User: The target is a bacterial inositol-phosphate phosphatase.

Target sequence: MDQALVAASLPAFLPRGSAEIARLIEVIHASQAMRRLGSAALNLCYLAQGRLDAYWATSVKIWDIAAGMLIVRESGGMMTSLSGEAVDFNHPRFAAAATPELHRELLEVLLRIPE

Starting antibody Fv, with heavy (HC) and light (LC) chains each numbered sequentially: VH: QVQLPESGPRLVKPSETLSLTCSVSGESVSSRTNFWTWIRQHPGKGLEWIGNIFSSGTTFYSPSLKTRLTISIDTSKNQFYLRLNSATAADTAVYYCARVVYRFSDSRYKLIREIVWGQGTTVTVSS VL: DIVMTQSPLSLPVTPGEPASISCRSSQSLLRNEGLNWLDWYLQKPGQSPQLLIYLASNRASGVPDRFSGSGSGTYFTLKISRVEAEDVGVYYCMQGSKMPFTFGQGTKVEIK

Predicted complex (target, then binder):
Amino acid sequence: MDQALVAASLPAFLPRGSAEIARLIEVIHASQAMRRLGSAALNLCYLAQGRLDAYWATSVKIWDIAAGMLIVRESGGMMTSLSGEAVDFNHPRFAAAATPELHRELLEVLLRIPE
Amino acid sequence: QVQLPESGPRLVKPSETLSLTCSVSGESVSSRTNFWTWIRQHPGKGLEWIGNIFSSGTTFYSPSLKTRLTISIDTSKNQFYLRLNSATAADTAVYYCARVVYRFSDSRYKLIREIVWGQGTTVTVSS
Amino acid sequence: DIVMTQSPLSLPVTPGEPASISCRSSQSLLRNEGLNWLDWYLQKPGQSPQLLIYLASNRASGVPDRFSGSGSGTYFTLKISRVEAEDVGVYYCMQGSKMPFTFGQGTKVEIK
Repeated sequence: MDQALVAASLPAFLPRGSAEIARLIEVIHASQAMRRLGSAALNLCYLAQGRLDAYWATSVKIWDIAAGMLIVRESGGMMTSLSGEAVDFNHPRFAAAATPELHRELLEVLLRIPE
Repeated sequence: QVQLPESGPRLVKPSETLSLTCSVSGESVSSRTNFWTWIRQHPGKGLEWIGNIFSSGTTFYSPSLKTRLTISIDTSKNQFYLRLNSATAADTAVYYCARVVYRFSDSRYKLIREIVWGQGTTVTVSS
Repeated sequence: DIVMTQSPLSLPVTPGEPASISCRSSQSLLRNEGLNWLDWYLQKPGQSPQLLIYLASNRASGVPDRFSGSGSGTYFTLKISRVEAEDVGVYYCMQGSKMPFTFGQGTKVEIK
């Protein structure tokens, strides 16, 4: 995790003191660097190409993730919901990483922050 | 084995500052996989969460205590601290520090929660 | 704040018999990731609290299988299938879903 380049897709409006801001701060402290908040499809492609190490999203559209999920899994990556289960397409919030070990570490950092 | 003895003055006068130290052994307070917490237990009453601190320095405080409360961490001494200003008789309690862990098991992606409590220290605020 | 209400507050038990404690929350403890953030603790006489059950239904390491937790949303139950003398103490539920984290009032379990 401390050597990881991490991206996030968060809601456009993030109130000061929100859980999502707190999670962002914890990932900043736990990782090497964070990249810009961008399109889910692009970030998943970068992850599959090895240009990102990890990515999580709480504000994305279902069509943005379907193709990316297949590409990440075919590249040997891991992608799950924020609880480590299958991604729920009716409520698409997920975490993805280049390895299962890194994916687990990202989830552990995110889950410590309550709603 | 992680141990978390609490220490500090057992008697505090009203309006003075209640200050406690949690001395951590068996693990670094700068570990990123867990967070550090203070909890208190009032005489003849239940438990009350006071606040958390992460190795990043991020804190979360109980709203009822927030205006008087500071939790801090000193990585060089491997300690974290509770400071509660303007003490009143209502602050009389047994104070616990604790280490909280969330991790996923490698085999099933099962979330595991662990907590290690200190032995507790009694603080009396005498009016 | 989420109010946690335990029932009963006092539970005299006979060794070898089952026991049950309930915990009700004023708001759902189910977070967006699909987990119920409800823990059970036991504080034995003269000791610090110890974790028994986390995330509603998972036994903590070293906890005997006679302890089980169930429930979801706003209603949760701790069951002891066969009470032993060492099980006496005060049982607390705690929610970790929203800050401030809050505890139930406690249930005192004692041998009658």

Expert: Every structure and binding outcome discussed here is a computational prediction, not a measurement.

User: Does HC Y102P+S105G weaken the interaction with the target?

Expert: Yes, it is predicted to weaken it. In CDR-H3, HC Y102 rests against target R112, while HC S105 only grazes target R104. With both changes, the antibody cannot be placed reliably on the target. Proline restricts the backbone and glycine loosens it, so either might disturb the loop's shape. The starting design remains the current lead.

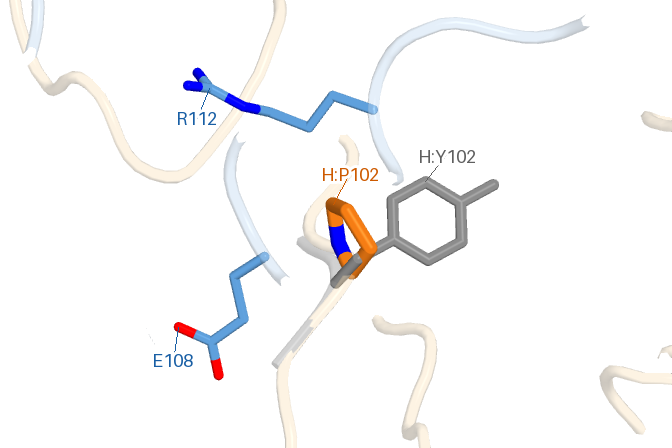
HC Y102P near target E108 and R112, with the old side chain gray, the new one orange and target residues blue. Each close-up shows one of several predicted models, with close polar atoms joined by dashes; the text follows the consensus of the predictions, so the two can differ.

User: I'm thinking about HC F60Y. Worth it?

Expert: Not for binding; little difference is expected. HC F60, in CDR-H2, lies against target I113, and tyrosine does the same. The ring seems to supply the contact, with no evident partner for the added hydroxyl. The current lead keeps phenylalanine.

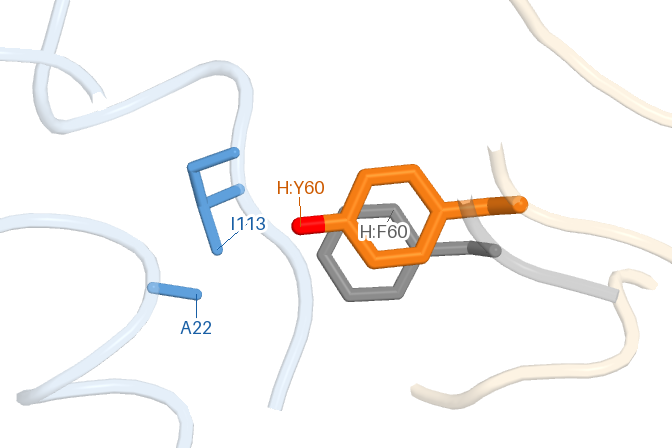
HC F60Y with target A22 and I113.

User: Is LC S97K+M99V deleterious to binding?

Expert: No, it is predicted to be advantageous. Both positions are in CDR-L3, facing the end of the target chain. LC K97 keeps serine's backbone-to-backbone hydrogen bond with target E115 and also packs against that residue, while LC V99 takes over methionine's contact with target P114. Nearby, LC N32 gains a backbone hydrogen bond to E115, although LC R31 loses contact with P114.

A long, positive side chain plausibly suits the acidic E115, but valine may contribute too. Both changes enter the current lead.

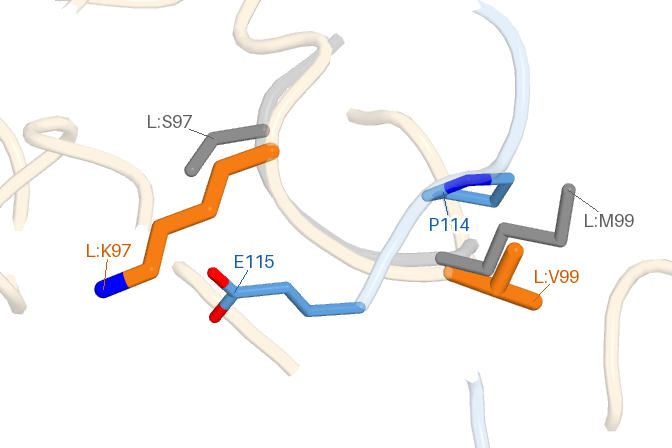
LC S97K+M99V with target P114 and E115.

User: Describe the change in predicted affinity from HC F54M+LC L35D.

Expert: Predicted affinity falls. HC F54, in CDR-H2, spans target E26, R112 and I113, whereas methionine misses I113. LC L35, in CDR-L1, touches target S83, and aspartate finds no stable partner there. Several CDR-H3 contacts also disappear, including HC Y102 against target R112. Giving up a broad ring or replacing a nonpolar contact with a charge could each explain the loss. Neither change is kept.

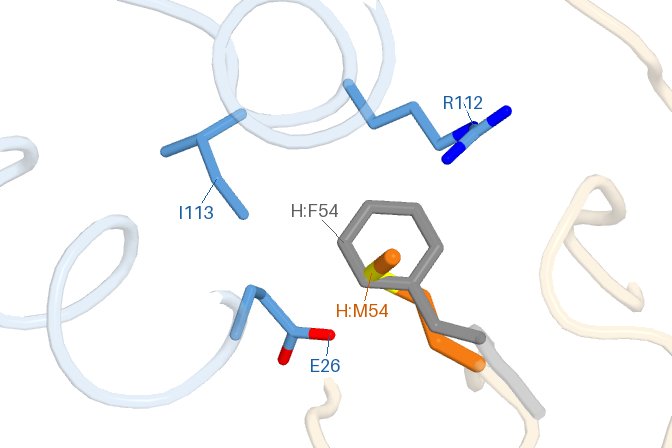
HC F54M with target E26, R112 and I113.

User: Can you tell me whether binding gets worse or better with LC V99I?

Expert: Most likely neither, by the prediction. Isoleucine sits against target P114 just as valine does, and LC N32 picks up a backbone hydrogen bond to target R93 without a clear benefit. Methionine, valine and isoleucine all reach this proline, suggesting some freedom in the size of the nonpolar side chain. Valine stays.

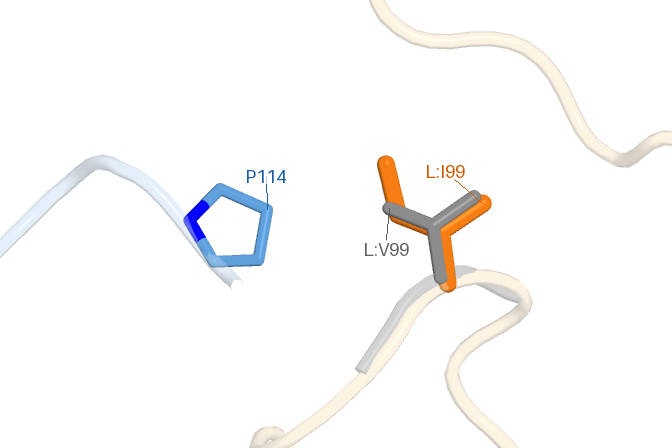
LC V99I with target P114.

User: Does HC S56T+LC R31L weaken the interaction?

Expert: Yes, the modelled interaction is weaker. In CDR-H2, HC T56 preserves serine's hydrogen bond to target E26 and its contact with target H29, and adds packing against E26. In CDR-L1, LC R31 donates hydrogen bonds to the backbone of target L111 and I113 and leans on target E115. Leucine cannot make those bonds and only brushes E115. The contacts point toward the arginine's loss, though this pair alone cannot establish that. The current lead stands.

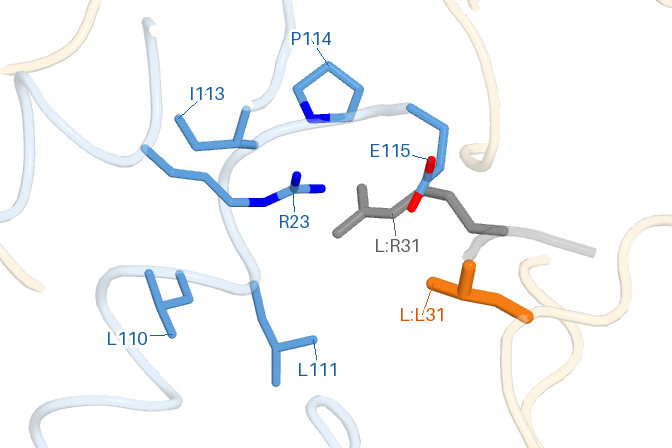
LC R31L with target R23, L111, I113 and E115.

User: What about LC R31L by itself? Worth it?

Expert: Probably not; binding is predicted to fall, so this change is harmful even without HC S56T. The hydrogen bonds to the backbone of target L111 and I113 vanish again. LC N32 also loses its bond to target E115, and LC E33 its contact with target L111.

Arginine appears to secure the spot where the target's last helix gives way to a loop. That seems to outweigh sitting near the positive target R23, and LC R31 stays.

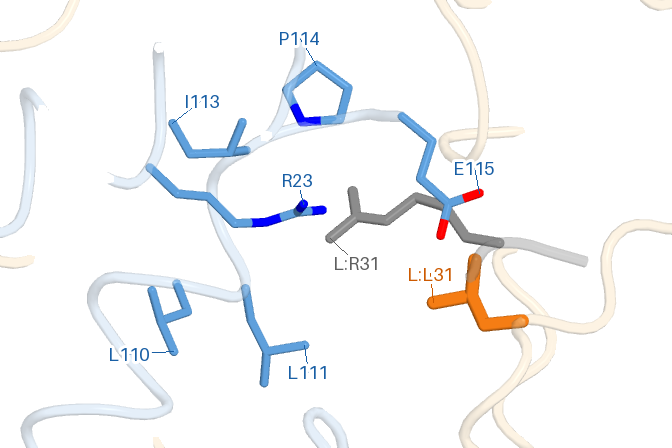
LC R31L on its own, with target R23, L111, I113 and E115.

User: Is HC F60A deleterious to binding?

Expert: Yes, it is predicted to be deleterious. In the current lead, HC F60 covers target I113 and P114, and alanine is too short to hold contact with either. Since tyrosine is tolerated, the position seems to need a side chain large enough to cover this nonpolar patch. Phenylalanine is retained.

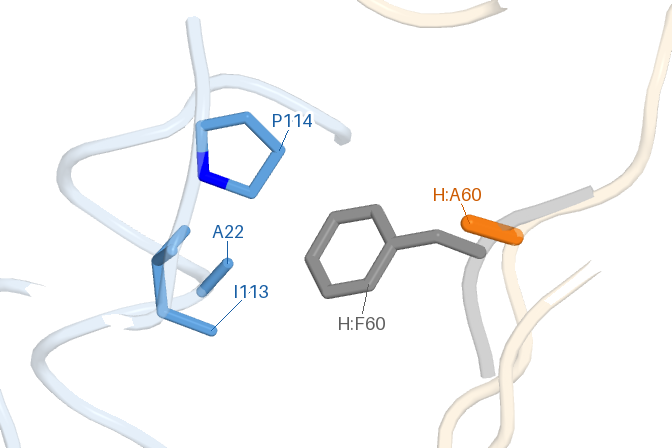
HC F60A with target A22, I113 and P114.

User: Describe what LC N32D does to predicted affinity.

Expert: Predicted affinity rises. LC N32, in CDR-L1, touches target R93 and makes a backbone hydrogen bond to target E115. Aspartate keeps that bond, forms salt bridges with target R23 and R93, and adds a backbone hydrogen bond to R93.

The two side chains are almost the same size, so the gain probably comes from placing a negative charge by these arginines, despite the like charge of E115 nearby. LC D32 joins the current lead.

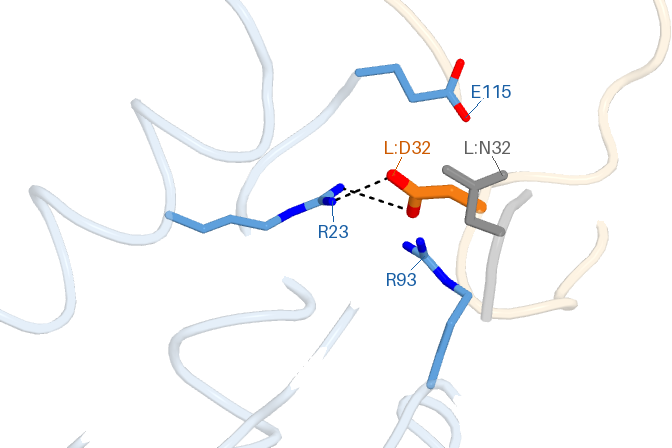
LC N32D with target R23, R93 and E115.

User: Does binding get worse or better with HC R32K+LC D32T?

Expert: Worse, according to the prediction. In CDR-H1, HC K32 retains the backbone hydrogen bond to target R112 but drops arginine's bond to the backbone of target A30. LC T32 hydrogen-bonds to target E115 and touches target R93, but being neutral, it forms no salt bridge with R23 or R93. Either loss could matter, and neither change is carried forward.

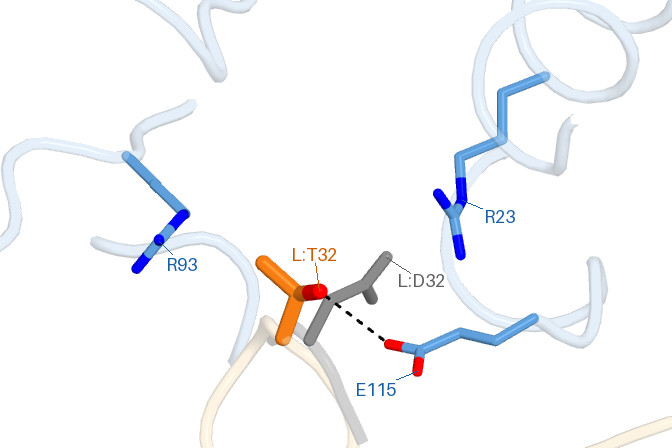
LC D32T with target R23, R93 and E115.

User: Does HC F104D weaken the interaction?

Expert: Yes, and the predicted loss is large. HC F104, in CDR-H3, nestles between the target loop residues S83 and G84 and the helix residues R104, L107 and L111, with a backbone hydrogen bond to target E108. Aspartate contacts only target R104, forming a salt bridge. Meanwhile, HC D106 loses its own bridge to that arginine, and HC Y109 loses hydrogen bonds to target H103 and the R104 backbone.

The ring probably fills a largely nonpolar site and steadies the surrounding loop, which a small charged group cannot do. The current lead keeps HC F104.

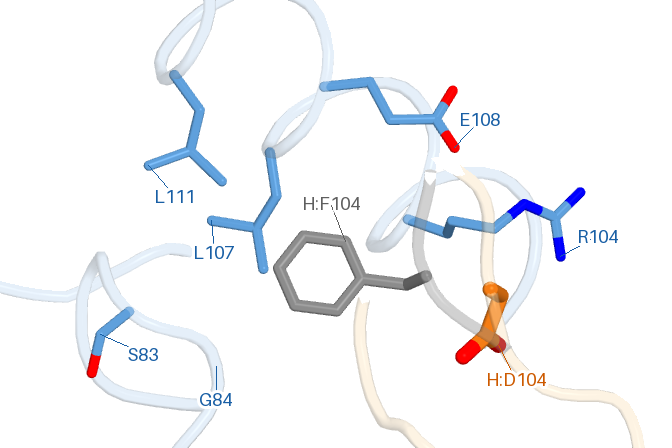
HC F104D with target S83, G84, R104, L107, E108 and L111.

User: I'm considering HC F35S+Y102I. Worth it?

Expert: Probably, yes. A gain in binding is predicted. HC F35, in CDR-H1, and HC Y102 both press on target R112. Serine gives up that contact, while isoleucine keeps it and also reaches target L111. HC R103 gains contact with target E108, HC D106 trades its salt bridge with target R104 for a backbone hydrogen bond, and HC R32 loses its bond to target A30.

Isoleucine may fit the leucine surface better, or removing a ring may relieve crowding. With gains and losses mixed, the contacts do not settle the cause. Both changes enter the current lead.

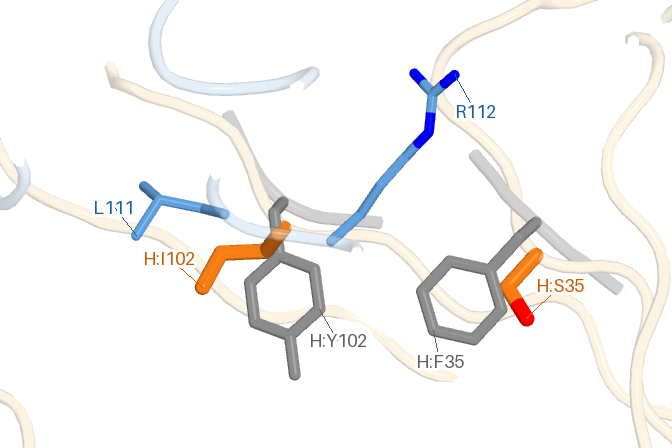
HC F35S+Y102I with target L111 and R112.

User: Is HC T33A+LC E33W deleterious to binding?

Expert: Yes, the prediction is unfavorable. In CDR-H1, HC T33 only skims target E108 and R112, and alanine makes a backbone hydrogen bond to R112. In CDR-L1, LC E33 touches target L82 and L111, whereas tryptophan lies against S83, L107 and L111.

These local contacts do not explain the decline. The bulky ring may nudge its neighbors, since HC F104, Y109 and T58 lose contact with target G84, M78 and E26, respectively, but the alanine could also contribute. Neither change is adopted.

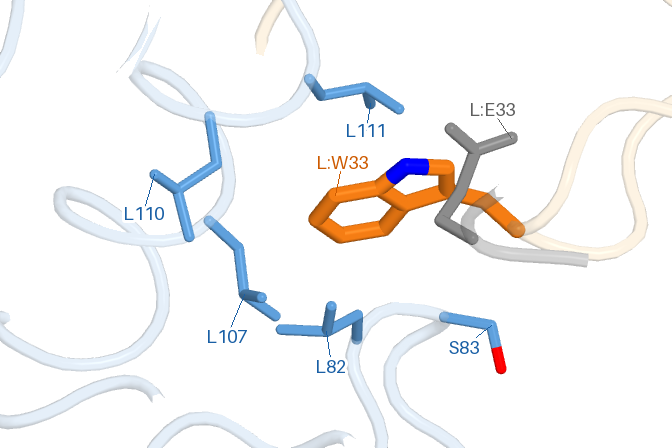
LC E33W with target L82, S83, L107 and L111.

User: Describe the effect of HC R103Y+LC K97N on predicted affinity.

Expert: Predicted affinity drops. In CDR-H3, HC Y103 touches target E108 as arginine does. LC N97 keeps the backbone bond with target E115 but loses lysine's packing against it. LC D32 also lets go of target R23 and its bond to E115, and HC I102 of target L111. Each change removes a positive charge beside a target glutamate, so either might be responsible. The current lead is unchanged.

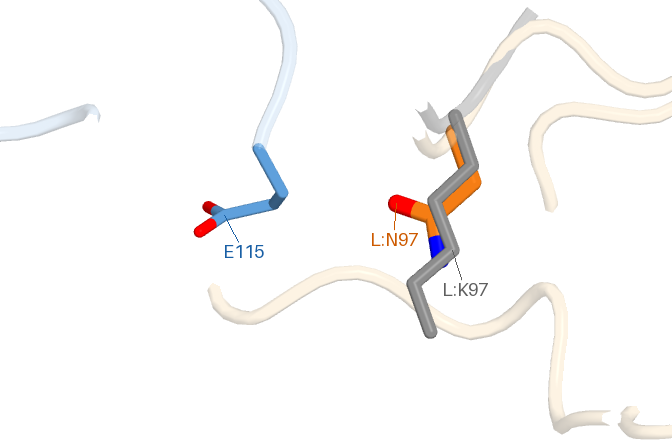
LC K97N with target E115.

User: Can you tell me whether HC S56G+LC D32S makes binding worse or better?

Expert: Most likely worse, in the model. Without a side chain, HC G56 loses serine's hydrogen bond to target E26 and its contact with target H29. LC S32 hydrogen-bonds to target E115 but gives up the salt bridge with target R23, the one bridge aspartate still makes in the current lead. This fits a preference for negative charge at LC 32, though the glycine may share the blame. Both changes are set aside.

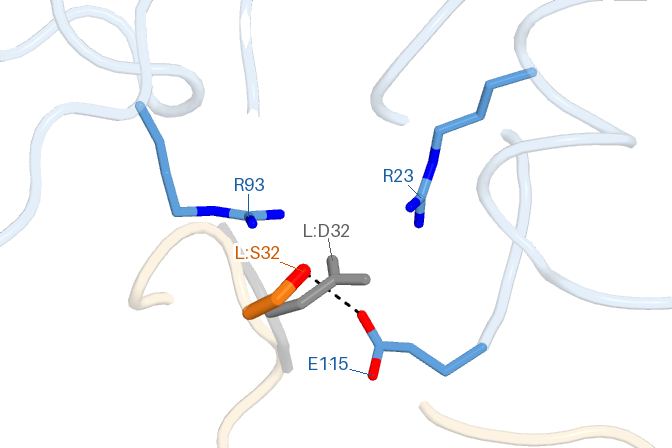
LC D32S with target R23, R93 and E115.

User: Which candidate is best overall, and what does this target want from a binder?

Expert: The best carries HC F35S+Y102I and LC N32D+S97K+M99V. It is predicted to bind far better than the starting design, with a confidently modelled interface.

Final sequences: VH: QVQLPESGPRLVKPSETLSLTCSVSGESVSSRTNSWTWIRQHPGKGLEWIGNIFSSGTTFYSPSLKTRLTISIDTSKNQFYLRLNSATAADTAVYYCARVVIRFSDSRYKLIREIVWGQGTTVTVSS VL: DIVMTQSPLSLPVTPGEPASISCRSSQSLLRDEGLNWLDWYLQKPGQSPQLLIYLASNRASGVPDRFSGSGSGTYFTLKISRVEAEDVGVYYCMQGKKVPFTFGQGTKVEIK

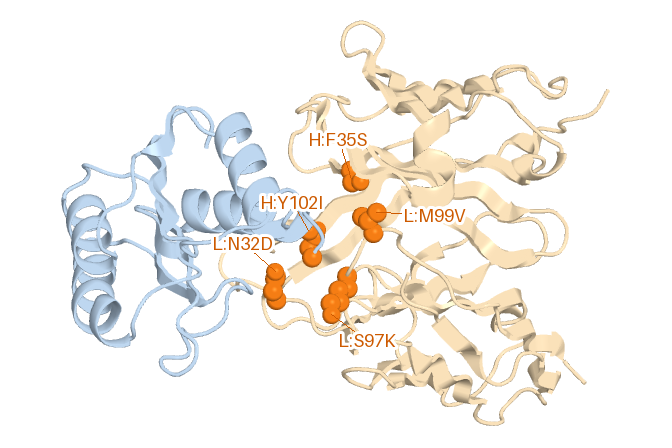
The whole final complex, with the target pale blue, the binder pale orange and side chains that differ from the start as orange spheres.

The predictions favor nonpolar coverage of the target's last helix and the loop after it. The clearest need is a ring at HC 104, against target L107 and L111. Phenylalanine or tyrosine suits HC 60, over target I113 and P114, and valine or isoleucine suits LC 99, against P114.

They also favor well-placed polar groups: arginine at LC 31 to bond with the backbone of target L111 and I113, and aspartate at LC 32 near target R23 and R93.

Support for HC I102 with S35, and for LC K97 beside target E115, comes only from paired changes. The same caution applies to keeping HC F54, a hydroxyl at HC 56 for target E26, and HC R103 beside target E108.

The predictions argue against aspartate at HC 104, alanine at HC 60 and leucine at LC 31. Less certainly, they discourage neutralizing LC 32, adding bulk at LC 33, and combining proline at HC 102 with glycine at HC 105.